# Minibinder mutations at an interface with HPr

The target is the phosphocarrier protein HPr from Adhaeretor mobilis.

Target sequence: MNEPVQRTVVVTNPQGIHLRPAEQIARLAEQFESEITISHETFSVDAKSIIHVMTLAAREGVKLTLSARGPDAQEAVDALVQLVESDFVDDKSKTESMKQ

Starting binder sequence: QKIIKLNFKDEEIQKLIKELDKLIKKYVDEWDDDDVDKAFNEFIERLRDIIEKVEEYLEKEKEPDEEERQEKEKFIERLRQMIEMFEEYLENQ

Co-folded model of the target and the binder:
């Protein structure tokens, strides 16, 4: 319980983590009871806030550290890693809409 | 190298961020290309509200921790970059 579950993942989405990917991350993270943070460079943000996630300004090729602490921490990290590694497949913003 | 954790204790700032998160979720759920201009203009306005409140917080803090000041200033910089992103999108419609 006291030790956070941590995993690193690389952003492969060509447009990075903009509005739609950030919304997908936050909504997925909200399904879990654990506290979840995402870190890039010097920033560590609350994964359950779209605006906080967007402030990471993570572009393609960036390595993110996903950290969760709580009763479902492993499940939370596993789900978020899969979302990022799938390049946010259900998000139209990966192509034409990523101009947002 | 110092990890900057974005965390706001000010309840008004927390509320503004939460309200904007909710607005974005609503927009994404109801996505309509014809309404993008209205939605993005509203996002810009709410981002400006948040920036203003964080700036007010920094002015009122008599002896802010230098790290806290840098955190909040970096946060403001990122929100301004988001505003530019939305404005650029609106110009290219």
């Amino acid at each position: 319980m006291n030790e956070p579950v941590q995993r690193t993942v690389v952003v492969t989405n060509p447009q990075g983590i903009h509005l739609r990917p950030a919304e997908q991350i936050a909504r997925l993270a909200e399904q879990f009871e654990s506290e979840i943070t995402i870190s890039h460079e010097t920033f560590s943000v609350d994964a359950k806030s779209i605006i906080h996630v967007m402030t990471l300004a993570a572009r393609e090729g960036v390595k993110l550290t996903l950290s969760a602490r709580g009763p479902d921490a492993q499940e939370a990290v596993d789900a978020l890693v899969q979302l990022v590694e799938s390049d946010f497949v259900d998000d139209k913003s990966k192509t034409e809409s990523m101009k947002q | 190298q110092k990890i900057i954790k974005l965390n706001f204790k000010d309840e008004e700032i927390q509320k503004l961020i939460k309200e904007l998160d909710k607005l974005i979720k609503k927009y994404v759920d109801e996505w309509d290309d014809d309404d993008v201009d209205k939605a993005f203009n509203e996002f810009i306005e709410r981002l400006r509200d948040i920036i203003e409140k964080v700036e007010e917080y920094l002015e009122k803090e008599k002896e802010p921790d230098e790290e806290e000041r840098q955190e909040k200033e970096k946060f403001i910089e990122r929100l301004r970059q988001m505003i530019e992103m939305f404005e650029e999108y609106l110009e290219n419609q």

All structures and outcomes here are computed by a structure prediction model rather than measured, so real binding may differ.

## The target strand and neighbouring helices

Trial 1 introduces E71→M/K74→T into binder helix 3, where E71 has no steady target contact and K74 rests against target F43. Predicted affinity rises, and this design becomes the reference for further mutations. M71 now meets target F43, while T74 does not. Methionine may be a better nonpolar partner for the ring than lysine, although neither mutation is tested alone.

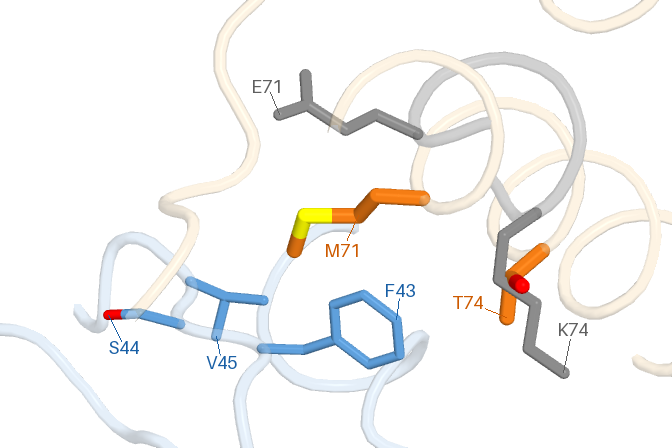
E71→M/K74→T beside target F43, S44 and V45, with old side chains gray, new ones orange and target residues blue. Each close-up shows one of several predicted models, with close polar atoms joined by dashes; the discussion ignores those that don't recur across predictions.

Trial 2 makes K5→P/D29→L. Binder loop residue K5 pairs with target E35 and touches T37 and S44, while D29 in helix 1 forms a salt bridge with target R27. The variant ranks lower than the reference. Both salt bridges disappear, and binder K25 also loses target R27. The weakened hold on that arginine is one plausible cause.

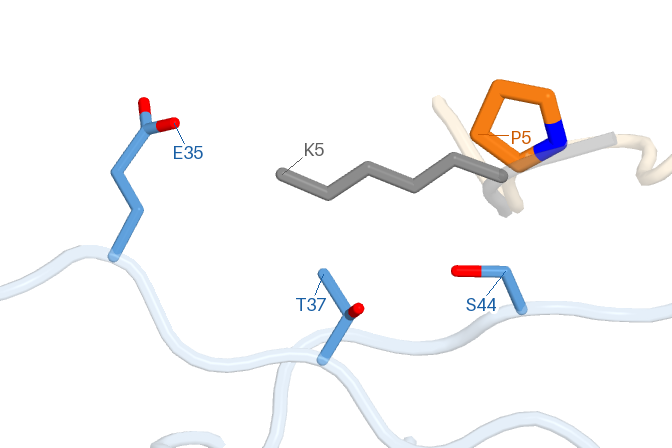
K5→P near target E35, T37 and S44.

In trial 3, L6→T/K25→Y replaces a loop leucine lying against target V45 and H52, and a helix 1 lysine that touches target R27 and I50 and pairs with E30. Predicted affinity is lower. T6 keeps the backbone hydrogen bond to target S44 and bonds to H52, and Y25 lies along target E23, R27 and I50. These contacts may not repay the lost leucine packing and salt bridge.

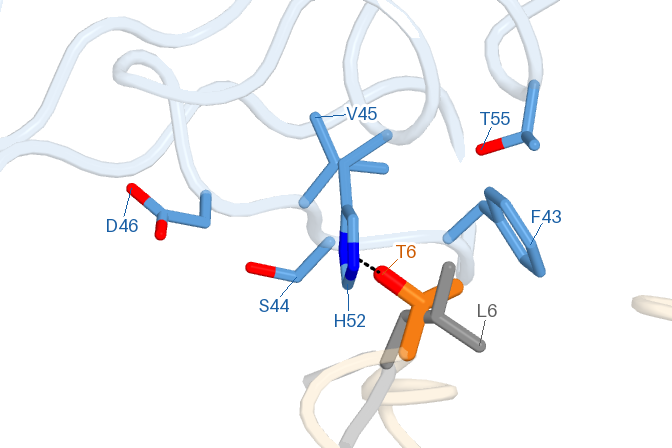
L6→T among target F43, S44, V45 and H52.

Trial 4, K25→D/L47→M, changes the same partner of target E30 and a helix 2 leucine that grazes target I51. Predicted affinity falls sharply. D25 pairs with target R27 but loses E30 and sits near E23, while M47 has no steady contact. Repulsion between acids probably contributes.

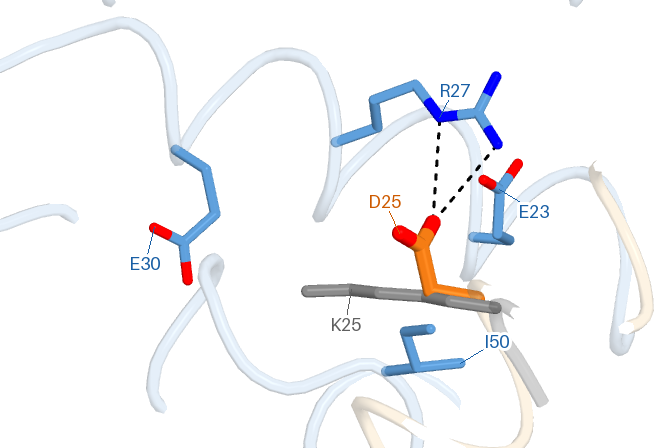
K25→D near target E23, R27, E30 and I50.

Trial 5 places I24→L/V28→A in helix 1, where I24 contacts target L19, I50 and I51, and V28 contacts target E23. The result is a poorer predicted binder. Both new residues keep those partners, though binder I17 loses target H52. The contacts offer little explanation, but the altered shapes may fit less snugly.

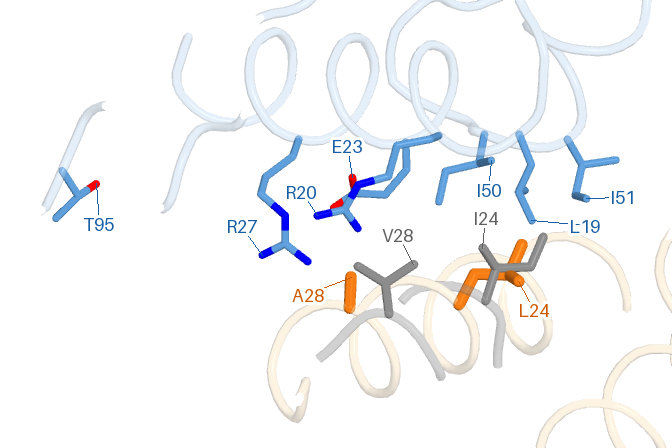
I24→L/V28→A facing target L19, E23, I50 and I51.

Trial 6 tests D21→T/F40→M. D21 in helix 1 hydrogen bonds to target S49 and the backbone of I50 and I51, whereas binder F40 in helix 2 has no steady partner. This design is expected to be a much weaker binder. T21 only brushes target I51 and M40 target L19, the binder shifts, and its L6 loses the backbone bond to target S44. Aspartate probably caps the start of the target helix, accepting bonds from exposed amides in a way threonine does not reproduce.

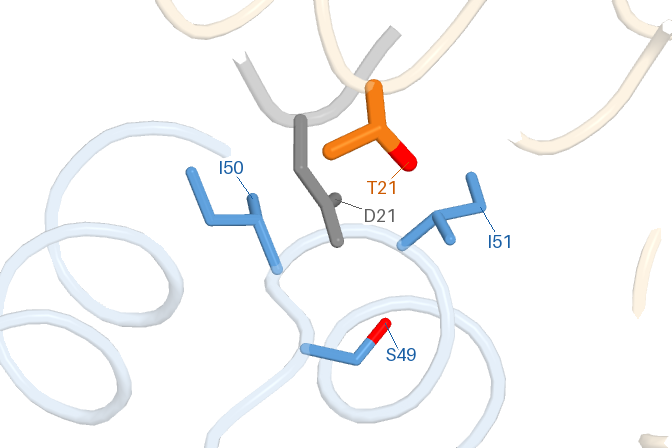
D21→T beside target S49, I50 and I51.

## Binder helix 1 and the N-terminal loop

Trial 7 brings I17→V/V28→Y to helix 1, where I17 touches target I51 and H52, and V28 only target E23. Predicted affinity is higher, and both mutations join M71 and T74 in the reference. V17 makes only glancing contacts, but Y28 spreads across target L19, R20 and E23 and hydrogen bonds to the R20 backbone. Binder F40 and F86 also gain target L19 and M54, respectively. The tyrosine's reach plausibly helps, though its effect is not isolated.

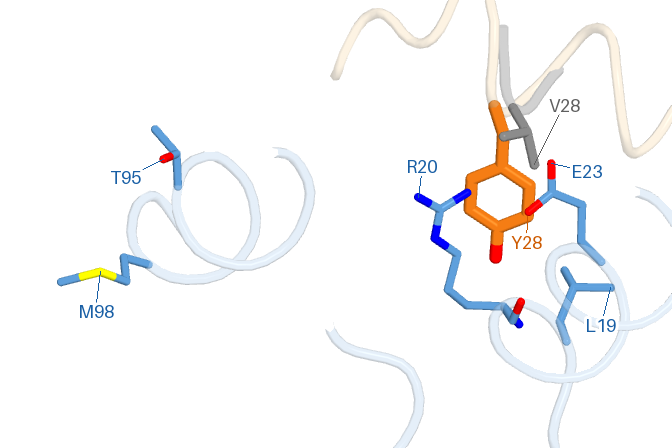
V28→Y near target L19, R20 and E23.

Trial 8 combines K5→P/I24→L, replacing the partner of target E35 and the isoleucine that now touches target L19, E23, I50 and I51. Predicted affinity falls. P5 loses the salt bridge, L24 misses target E23, and the recent gains at binder F40 and F86 vanish. Altered branching may loosen nearby packing, or proline may constrain the loop.

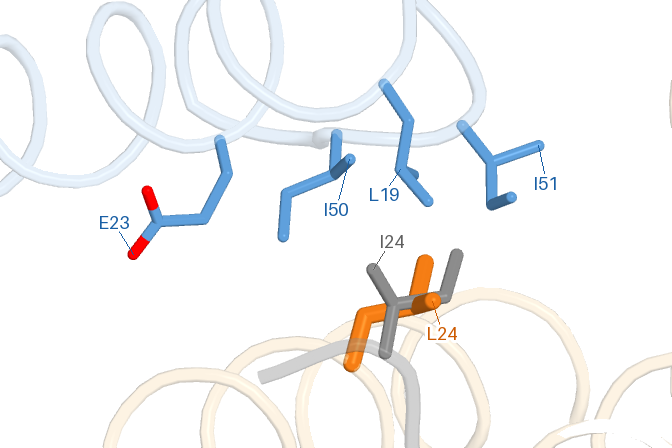
I24→L against target L19, E23, I50 and I51.

Y28→A/L79→T, in trial 9, changes the tyrosine spanning target L19, R20 and E23, and a helix 3 leucine skimming target I51 and T55. The design ranks lower. A28 retains only target E23, and T79 just reaches target T55. Losing the ring and its hydrogen bond is a likely cost.

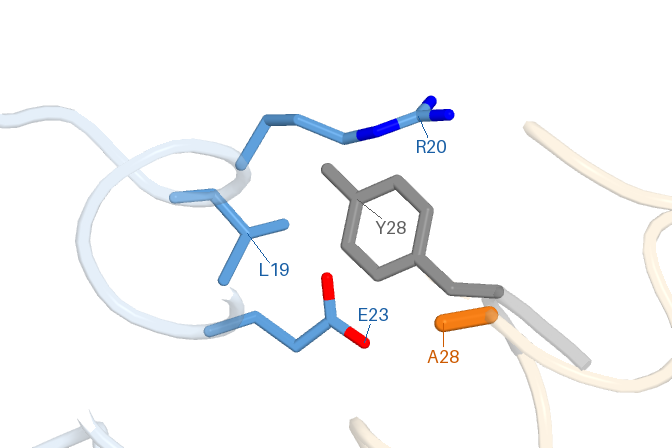
Y28→A beside target L19, R20 and E23.

Trial 10 makes I3→N/D29→L, where loop residue I3 leans on target T42 and binder D29 pairs with target R27. A weaker binder is expected. N3 makes only faint contacts, and the L29 backbone bonds to target K94. As in trial 2, target R27 loses both binder positions 25 and 29, suggesting a shared cause.

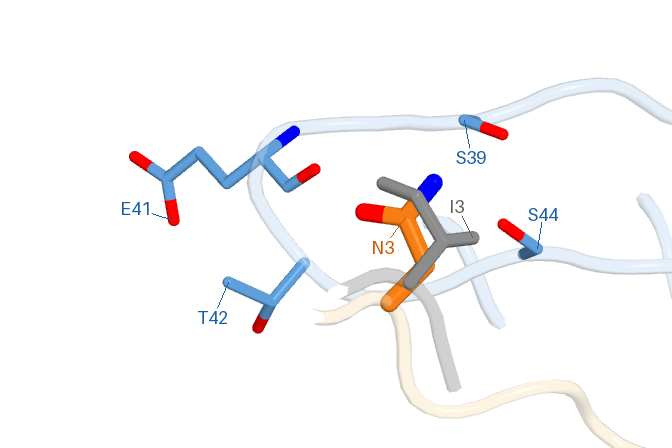
I3→N near target E41, T42 and S44.

## The surface around target L19, I51 and T55

Trial 11 introduces I24→V/F75→H. Both original residues touch target I51, and binder F75 in helix 3 also covers target T55. Predicted affinity is far lower. V24 and H75 keep their other partners, but neither reaches target I51. The shorter and more polar replacements probably leave this hydrophobic residue poorly covered.

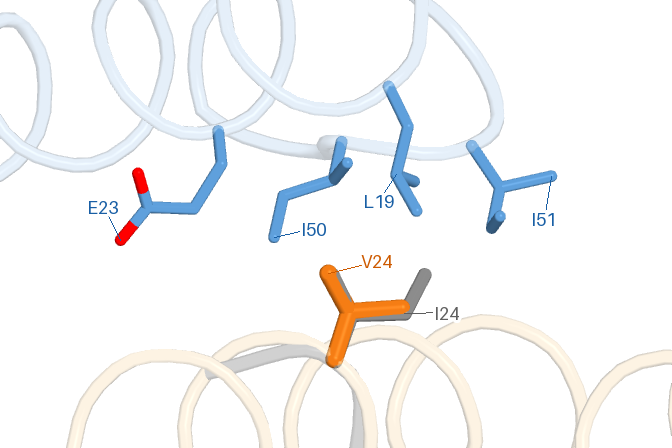
I24→V facing target L19, E23, I50 and I51.

Trial 12, F75→L/R78→L, changes that phenylalanine and a nearby arginine that lies against target T55 and A57 and bonds to the T55 backbone. The variant ranks far lower. Both leucines make only marginal contact, and the hydrogen bond is gone. Hydrophobicity alone seems unable to replace the ring's bulk and the arginine's long, polar reach.

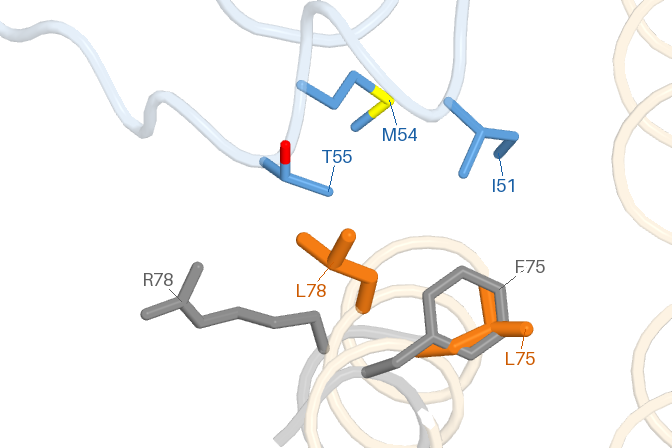
F75→L/R78→L near target I51, M54 and T55, with the old binder overlaid on the new pose.

In trial 13, F43→N/M85→H alters the binder's own F43, which meets target L19 from helix 2, and M85, which grazes target M54 from helix 3. This is a much poorer predicted binder. N43 has no steady contact, H85 brushes target L19 and Q100, and binder F40 also loses target L19. Polar replacements may disrupt the aromatic cluster around that leucine, and perhaps the binder's core.

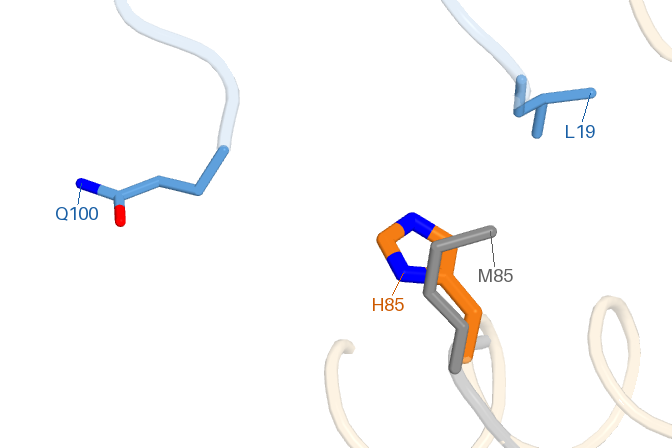
M85→H near target L19 and Q100, with the old binder overlaid on the new pose.

## Helix 1 with the loop and helix 3 contacts

Trial 14 applies K25→Y/Y28→E to the lysine paired with target E30 and the tyrosine covering target L19, R20 and E23. Predicted affinity falls steeply. Y25 sits much as in trial 3, while E28 forms a salt bridge with target R20 but loses L19 and the backbone bond. The new charge pair apparently cannot offset the losses at both positions.

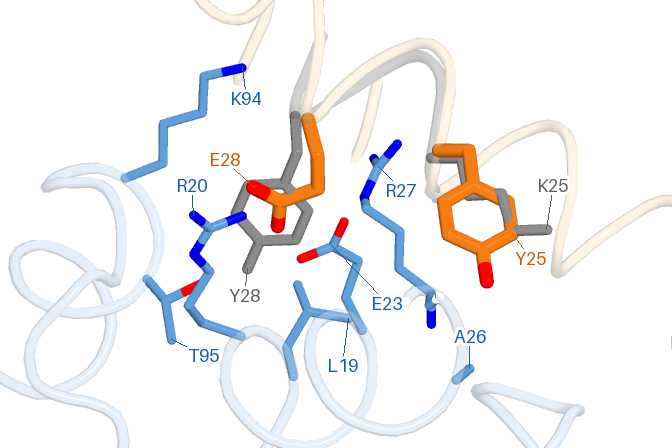
K25→Y/Y28→E along target L19, R20, E23 and R27.

Trial 15, Y28→A/D29→L, replaces the same tyrosine and the aspartate paired with target R27. The design is expected to be a far weaker binder. A28 touches only target E23, and L29 has no lasting partner. The drop exceeds those in trials 2, 9 and 10, which each contain one of these mutations, so their costs may accumulate.

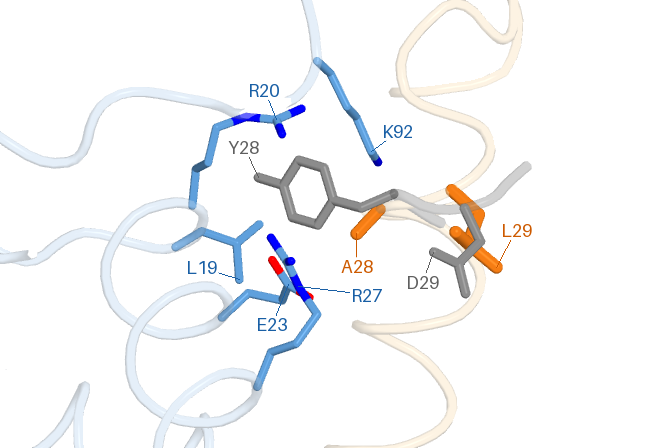
Y28→A/D29→L beside target L19, R20, E23 and R27.

Trial 16 tests I3→N/I24→M, changing one isoleucine on target T42 and another among target L19, E23, I50 and I51. Predicted affinity is much lower. N3 keeps its partner, M24 loses target E23, and binder M71 and F86 lose target F43 and M54, respectively. These modest changes do not fully explain the drop, though flexible methionine may fit less well than isoleucine.

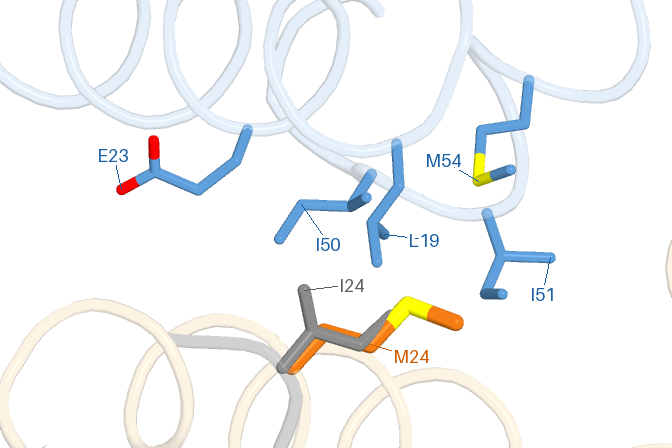
I24→M among target L19, E23, I50, I51 and M54.

Trial 17 makes K2→E/M82→I. Loop residue K2 skims target T42, and M82 in helix 3 rests on target M54 and T55. Predicted affinity is essentially unchanged, and the reference is retained. Both replacements keep the same contacts, which may explain the tolerance. Binder K5 loses its contacts while binder N7 gains target V45 and D46, suggesting that the K5 interactions are replaceable.

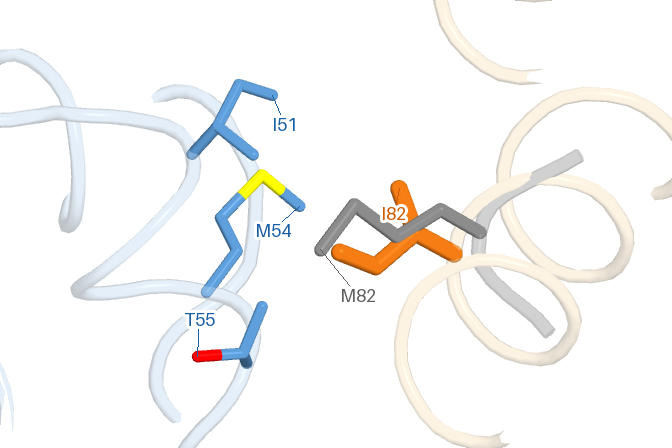
M82→I beside target I51, M54 and T55.

In trial 18, Y28→M/M71→V changes the tyrosine on target L19, R20 and E23, and the methionine on target F43. The variant ranks lower. M28 keeps target L19 and E23 but loses R20, and V71 falls short of the target. The missing hydroxyl and the shorter reach may both contribute.

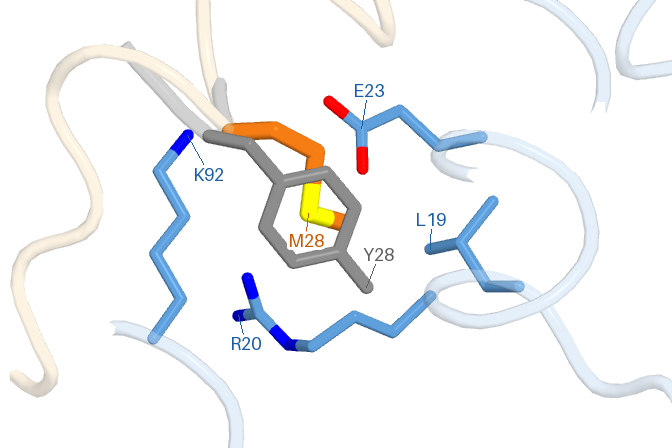
Y28→M near target L19, R20 and E23.

## The whole interface

The best design comes from trial 7 and carries I17→V/V28→Y/E71→M/K74→T. It ranks far higher than the start, and its interface is predicted with confidence.

Final binder sequence: QKIIKLNFKDEEIQKLVKELDKLIKKYYDEWDDDDVDKAFNEFIERLRDIIEKVEEYLEKEKEPDEEERQMKETFIERLRQMIEMFEEYLENQ

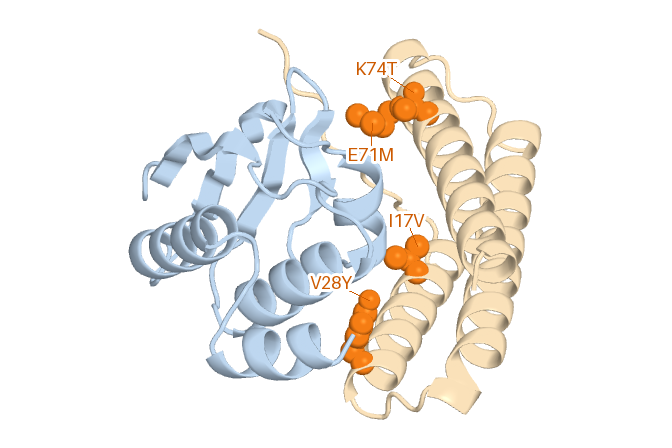
The final complex, with the target pale blue, the binder pale orange and side chains that differ from the start as orange spheres.

Because every trial pairs two mutations, preferences at single positions are inferences. The predictions favor nonpolar cover over target L19, I50, I51, M54 and T55, supplied by isoleucine at binder position 24, phenylalanines at 40, 43, 75 and 86, and methionine or isoleucine at 82. Along the target strand, they favor backbone pairing through binder I4 and L6, with a long nonpolar side chain at 71 reaching target F43.

Around this surface, the favored polar groups are aspartate at binder position 21 to cap the target helix, tyrosine at 28 for the target R20 backbone, and arginine at 78 for the target T55 backbone. Binder K25 and D29 complement the charges of target E30 and R27. The predictions disfavor reshaping binder I24, shrinking the aromatic side chains or replacing them with polar ones, placing an acid at 25 near target E23, and removing the aspartates at 21 or 29.